User: The target is a helix-turn-helix domain protein: MLGGDRLKFLRIYHSLTQKHMAECLGCSTRWIKGIERCEVIPTEKMYHDWLDCCYGLLKPREEKKTSKKAKVKNNSVKQ

The starting design is an antibody Fv: VH: QVQLQQSGAELVKPGASVKLSCKASGYTSTGFQSYWVKQRPGQGLEWIGEIVSEIDYINFNEKFKSKATLTVDKSSSTAYMQLSSLTSEDSAVYYCTRLDDSVYWGQGTLVTVSA VL: DIQMTQSPASLSVSVGETVTITCRASENINKRLAWYQQKQGKSPQLLVYAASNLADGVPSRFSGSGSGTQYSLKINSLQSEDFGSYYCQHTFSNPRTFGGGTKLEIK

Co-folded model of the target and the binder:
């Protein structure tokens, strides 16, 4: 298993943001930062998902509906 | 620091096969993220294919898909590329790489195919 | 396949000059681009990754920039050790194609 510093290099080498990686793994960016700082050891699944994400085998999930309803409601305030 | 040592020069006949090796030394992770590159004399770089053994991922430039086979031996930290059905077009220097905290390159292996 | 068009093919310059090498991708590669230096008779070495990140040990006179389809490598105040060949490579998709190269020669 690659260490967190090498996982960080691999993410940056592929021009992926921490947000993109978090969305691929289905976790928060706090987890991504903890892994890259070597404060948290990723599970075997998170590690493989990290590699899959870097090589285009795993894409971010699209979150389509709940956030959009909140934004639409705020926009109806009429500016 | 990772060092990559490639196998020695090869002089082979058309139609033969050759297996090139690329051994990593120094501290190396258990993962293998590597690719291979062809460079004909006085010419540019051609990407052949890549292997990421931890996720069972191997991918090739279509031009090389029937020419090259990539494998790894994790116990010896060695990557291999076999080139089959050699022709004079295969005469080149072949580089291996390894992704770790940077992209590391081997010294290259010269393959000469002559009748 | 994504083609990488690199220019110029060769360049003759003096020590102390500033040079810019460009690389155009046939489609958007979203900054998934690396630059390599190859000195005569040596293996390539990584200079820049993800369009603008300098590899460890690369002098700050090197810089990478660009987005979309247009990318550049800039070398400020050229030094004698900077002569050689330079290649871009996209890492966006398979195959991870190299540019044709730029040979940088002493004038």
């Amino acid at each position: 298993m690659l260490g967190g510093d090498r996982l960080k290099f691999l993410r940056i080498y592929h021009s992926l943001t921490q947000k993109h990686m978090a969305e691929c793994l289905g976790c928060s960016t706090r987890w991504i930062k903890g892994i890259e700082r070597c404060e948290v050891i990723p599970t075997e699944k998170m590690y493989h998902d990290w590699l899959d994400c870097c090589y285009g085998l795993l894409k971010p999930r699209e979150e389509k509906k709940t956030s959009k309803k909140a934004k639409v409601k705020n926009n109806s305030v009429k500016q | 620091q990772v060092q990559l040592q490639q196998s020695g020069a090869e002089l082979v006949k058309p139609g033969a096969s050759v297996k090139l090796s690329c051994k990593a030394s120094g501290y190396t992770s258990t993962g293998f993220q590597s690719y291979w590159v062809k460079q004909r004399p006085g010419q540019g770089l051609e990407w052949i294919g890549e292997i990421v053994s931890e996720i069972d991922y191997i991918n090739f430039n279509e031009k090389f898909k029937s020419k090259a086979t990539l494998t790894v031996d994790k116990s010896s930290s060695t990557a291999y590329m076999q080139l089959s059905s050699l022709t004079s077009e295969d005469s080149a220097v072949y580089y291996c790489t390894r992704l770790d905290d940077s992209v590391y390159w081997g010294q290259g292996t010269l393959v000469t195919v002559s009748a | 396949d994504i083609q990488m068009t690199q220019s110029p093919a060769s360049l003759s310059v003096s020590v102390g000059e500033t040079v810019t090498i460009t690389c155009r991708a046939s489609e958007n590669i979203n900054k998934r681009l690396a630059w390599y230096q190859q000195k005569q008779g040596k293996s390539p070495q990584l200079l820049v990754y993800a369009a603008s990140n300098l590899a460890d040990g690369v002098p700050s006179r090197f810089s990478g920039s660009g987005s979309g389809t247009q990318y550049s490598l800039k070398i400020n105040s050229l030094q004698s050790e900077d002569f050689g060949s330079y290649y871009c490579q996209h890492t966006f998709s398979n195959p991870r194609t190299f540019g044709g190269g730029t040979k940088l020669e002493i004038k």

How does it sit?

Model: The heavy chain (HC) meets target Y47, H48, L51 and Y55 through CDR-H2. Its CDR-H3 and the light chain (LC) surround the target helix carrying R6, F9, I12, Y13 and H14. Numbering is sequential along each chain, not by an antibody scheme. All structures and binding outcomes here are computational estimates, and none has been measured.

User: With that as the baseline, what does the first trial, HC S102W + LC N30G, do?

Model: It is predicted to bind more weakly. In CDR-H3, tryptophan rests against target F9, which serine only grazed, while glycine keeps asparagine's faint contact with target S15. Further contacts appear elsewhere, so the contacts alone don't explain the decline.

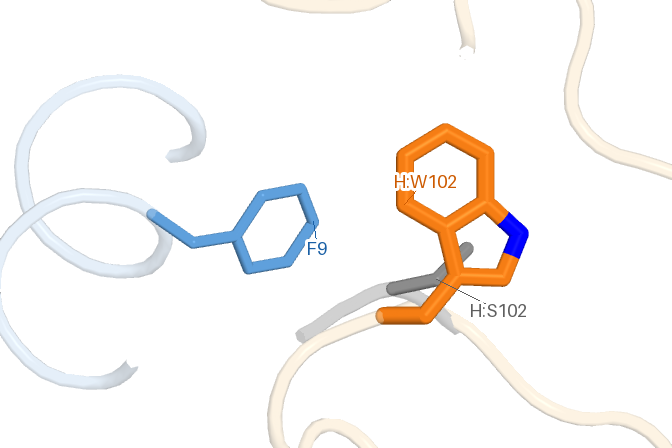
HC S102W beside target F9, with old side chains gray, new ones orange and target residues blue. The close-ups each come from a single predicted structure, whose polar contacts are dashed; the text goes by what most predictions agree on, which may be fewer bonds.

User: What about HC Y27W + T30I + Y35F + I55W?

Model: The calculation strongly disfavors it and gives no reliable pose. In the baseline, HC Y27 lies against target R6, HC T30 hydrogen-bonds to the target M1 backbone, and HC I55 sits against target H48 and L51. Lost hydroxyls or bulky tryptophans could each be responsible.

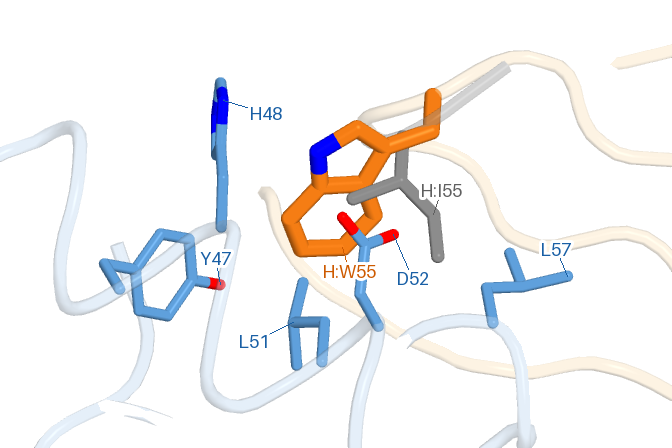
HC I55W overlaid on the baseline pose, near target Y47, H48, L51 and D52.

User: And HC Y27K + S102N with LC K31M + Q89W?

Model: Predicted affinity is far lower, and the placement is uncertain. Lysine could put a positive charge beside target R6, and tryptophan may crowd target Y13, which LC Q89 just reaches. LC K31 bonds to target S15 through its backbone, which methionine could in principle also do.

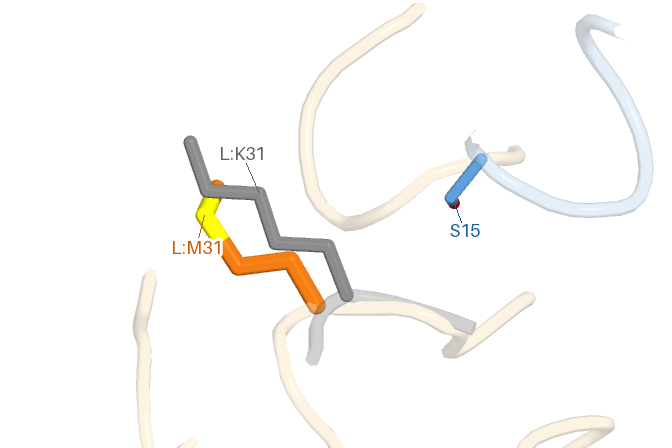
LC K31M overlaid on the baseline pose, beside target S15.

User: How does HC E54L + I55W with LC Y49L fare?

Model: The modelled interface deteriorates sharply, leaving no dependable pose. Leucine cannot make the hydrogen bond from HC E54 to target Y47. The framework residue LC Y49 also loses a ring that spans target F9, I12 and Y13. Both patches change, so neither can be singled out.

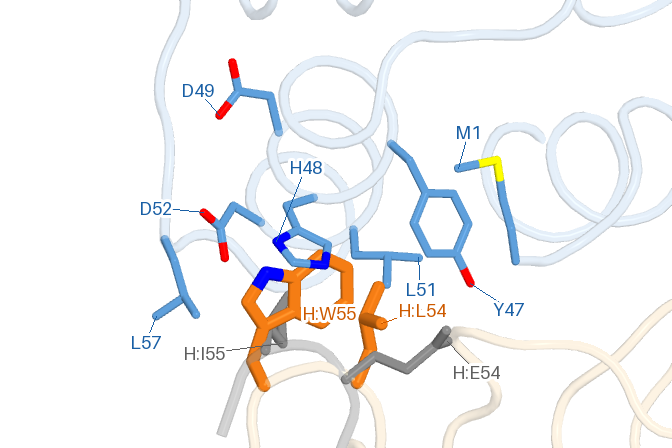
HC I55W and E54L overlaid on the baseline pose, near target Y47, H48 and L51.

User: Next is HC L99I + V103F with LC N30L.

Model: This is predicted to bind much more weakly, with no trustworthy placement. HC L99 and V103 both touch target Y13 in the baseline. Phenylalanine may be too large for that shared space, though the trial doesn't isolate it.

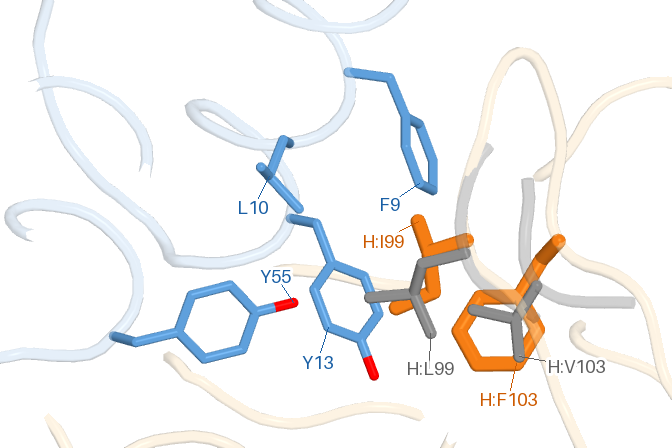
HC L99I and V103F overlaid on the baseline pose, near target F9, L10, Y13 and Y55.

User: What happens with LC Y49L + A50F?

Model: It is heavily disfavored by the calculation, and the pose is unresolved. The substitutions remove the ring covering target F9, I12 and Y13 and add one where alanine nestles against target I12 and S15. This surface may need the large and small residues in their original order.

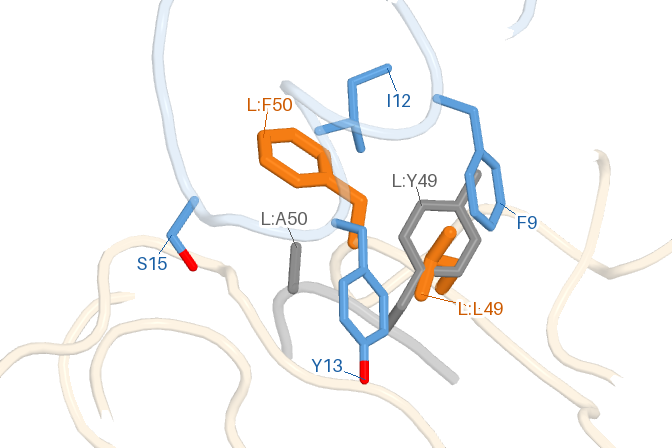
LC Y49L and A50F with target F9, I12, Y13 and S15.

User: And HC E54Q with LC K31T + R96S?

Model: Predicted affinity drops steeply, and no convincing complex forms. Three charges disappear, including that of HC E54, which bonds to target Y47. Glutamine can still hydrogen-bond, and LC R96 only skims target H14 and Y55, so the cause is unclear.

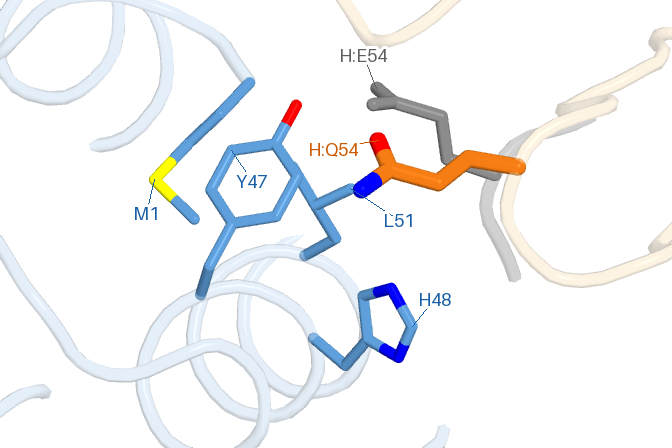
HC E54Q overlaid on the baseline pose, near target M1, Y47, H48 and L51.

User: What of HC G31T + L99V with LC N30Y + N53D?

Model: The calculation disfavors it by a wide margin, without settling on a pose. Valine shortens the side chain that meets target Y13. The other three positions only brush target Y47, S15 and I12, but added bulk or charge there could also interfere.

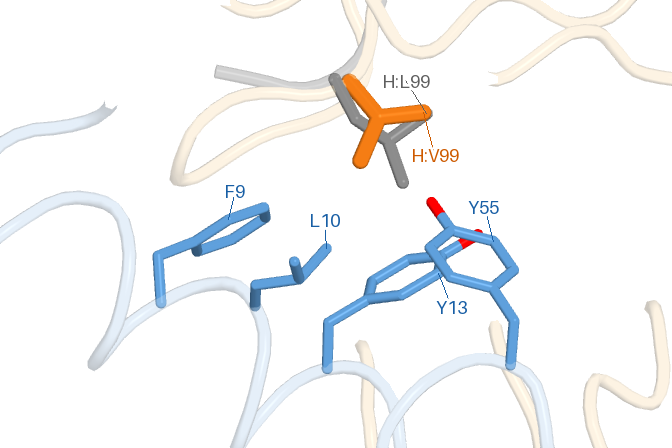
HC L99V overlaid on the baseline pose, near target F9, L10, Y13 and Y55.

User: How about HC G31I + L99G?

Model: Binding is predicted to be far weaker, and the pose is unreliable. Glycine removes the hydrophobic side chain facing target Y13, while isoleucine adds bulk near target Y47 and may restrict CDR-H1. Either could matter.

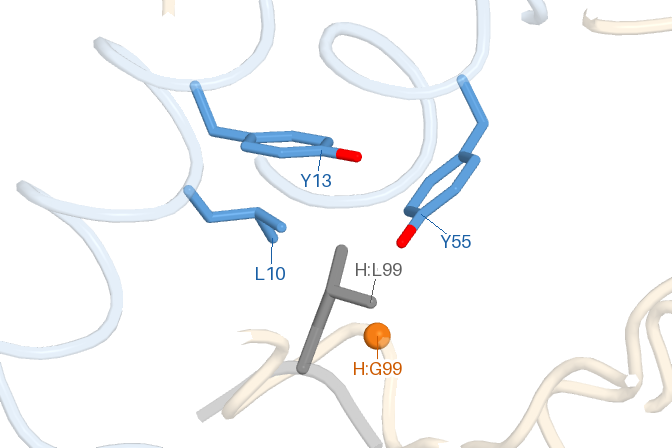
HC L99G overlaid on the baseline pose, near target L10, Y13 and Y55.

User: What does HC S102T with LC K31N + T91I do?

Model: The modelled interface improves, and this becomes the baseline. In CDR-L3, isoleucine reaches target H14 as well as Y13, plausibly because a larger nonpolar side chain suits those rings. LC N31 keeps the backbone bond to target S15, HC T102 still only grazes target F9, and HC I55 gains target D52. No single substitution can take the credit.

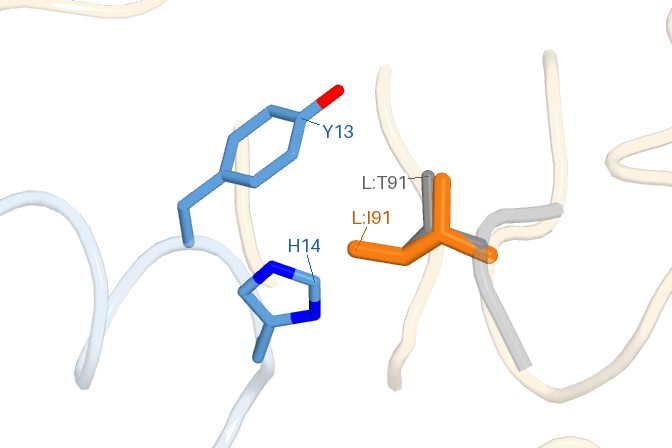
LC T91I beside target Y13 and H14.

User: And HC F32L + D100G with LC R32K + R96K?

Model: The calculation favors it, so all four carry forward. HC G100 gives up the salt bridge to target R6. LC K32 keeps arginine's bond to the target H14 backbone but loses its other contacts, while HC L32 and LC K96 contribute little directly. HC Y27 gains contact with target R6, and HC I55 with target Y55. Glycine may let CDR-H3 settle better, but the contacts don't clearly explain the gain.

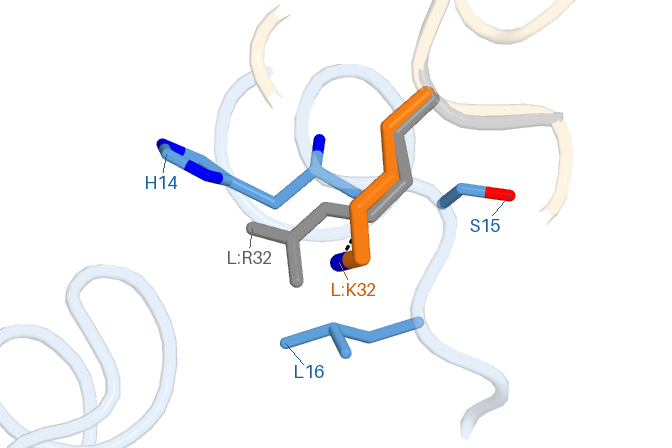
LC R32K near target H14, S15 and L16, with the old binder overlaid on the new pose.

User: What about HC Y27E + I55Y + Y57L + D101H?

Model: Predicted affinity is much lower. HC E27 forms a salt bridge with target R6, and HC H101 replaces a like-charge encounter with a hydrogen bond to target D5. However, the pose shifts: leucine loses the hold HC Y57 had on target Y55 and L57, and HC E54 leaves target Y47 and L51. The new tyrosine does touch target L51, Y55 and L57, but the CDR-H2 losses seem to outweigh the gains.

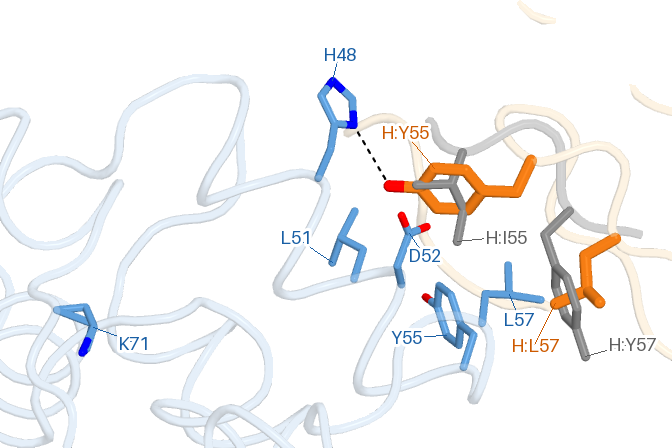
HC I55Y and Y57L near target H48, L51, D52, Y55 and L57.

User: How does HC L99I with LC F92R fare?

Model: It is predicted to bind more tightly and becomes the baseline. Isoleucine touches target F9 as well as Y13, and HC Q33 gains target L10. LC position 92 makes no lasting contact before or after, so the branched side chain's fit is a plausible but unisolated cause. The earlier decline with HC L99I may therefore reflect its companion substitutions or the different baseline.

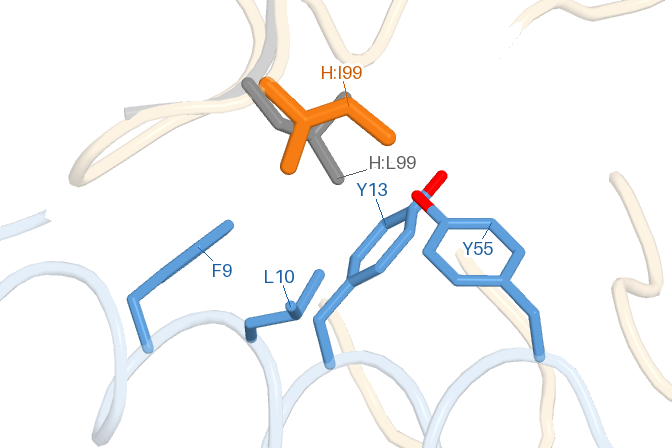
HC L99I near target F9, L10, Y13 and Y55.

User: And HC T30S + G31N?

Model: Predicted affinity is essentially unchanged, so the baseline stays. In CDR-H1, serine loses a faint contact with target M1, and asparagine gains one with target L2. This edge seems to tolerate small polar residues.

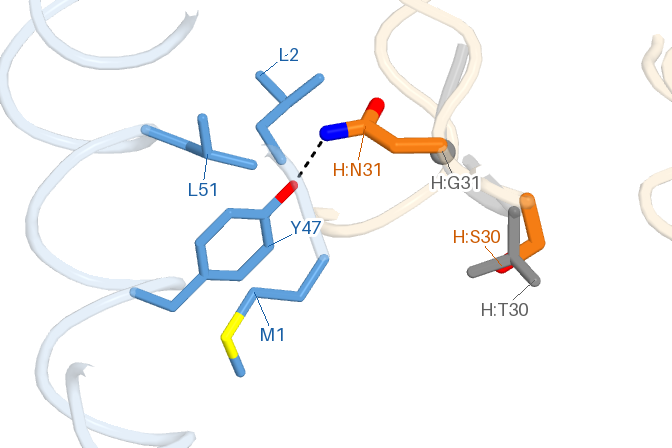
HC G31N and T30S near target M1, L2, Y47 and L51.

User: What does HC S29M + V52N + T102Y with LC K32L do?

Model: The modelled interface deteriorates badly, with no credible pose. Leucine cannot donate the bond from LC K32 to the target H14 backbone, and asparagine makes a nonpolar contact with target Y55 polar. Added bulk near target M1, L2 and F9 may contribute too.

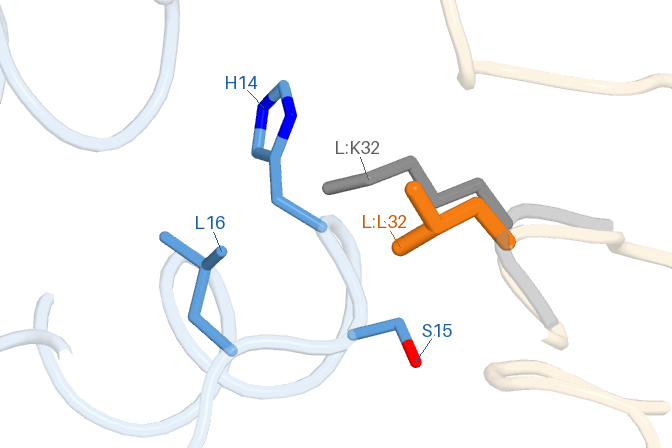
LC K32L overlaid on the baseline pose, near target H14, S15 and L16.

User: Which design comes out best?

Model: The one carrying HC F32L + L99I + D100G + S102T and LC K31N + R32K + T91I + F92R + R96K. Its modelled interface is confident, and its predicted affinity is far higher than the starting design's.

Its sequence is: VH: QVQLQQSGAELVKPGASVKLSCKASGYTSTGLQSYWVKQRPGQGLEWIGEIVSEIDYINFNEKFKSKATLTVDKSSSTAYMQLSSLTSEDSAVYYCTRIGDTVYWGQGTLVTVSA VL: DIQMTQSPASLSVSVGETVTITCRASENINNKLAWYQQKQGKSPQLLVYAASNLADGVPSRFSGSGSGTQYSLKINSLQSEDFGSYYCQHIRSNPKTFGGGTKLEIK

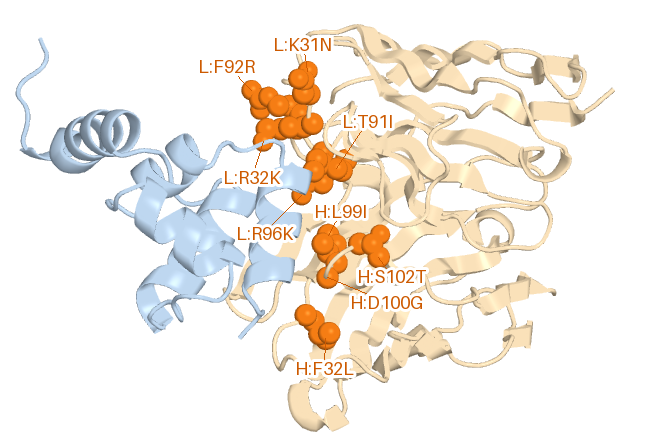
The final complex, with the target pale blue, the binder pale orange and side chains that differ from the start as orange spheres.

User: What does this target want from a binder?

Model: The predictions favor two well-covered patches, though every lesson comes from grouped substitutions. Around target F9, I12, Y13 and H14, they favor branched aliphatic residues at HC I99, HC V103 and LC I91, aromatic LC Y49 beside small LC A50, and a donor such as LC K32 for the target H14 backbone. Around target Y47, H48, L51 and Y55, they favor hydrogen bonding from HC E54 and Q33, compact hydrophobic HC V52 and I55, and aromatic HC Y57.

They disfavor designs that put large rings at HC 55, 102 or 103 or at LC 50, shrink HC 99, or remove the ring at LC 49. A salt bridge to target R6 appears dispensable, and is not worth disturbing CDR-H2 to obtain.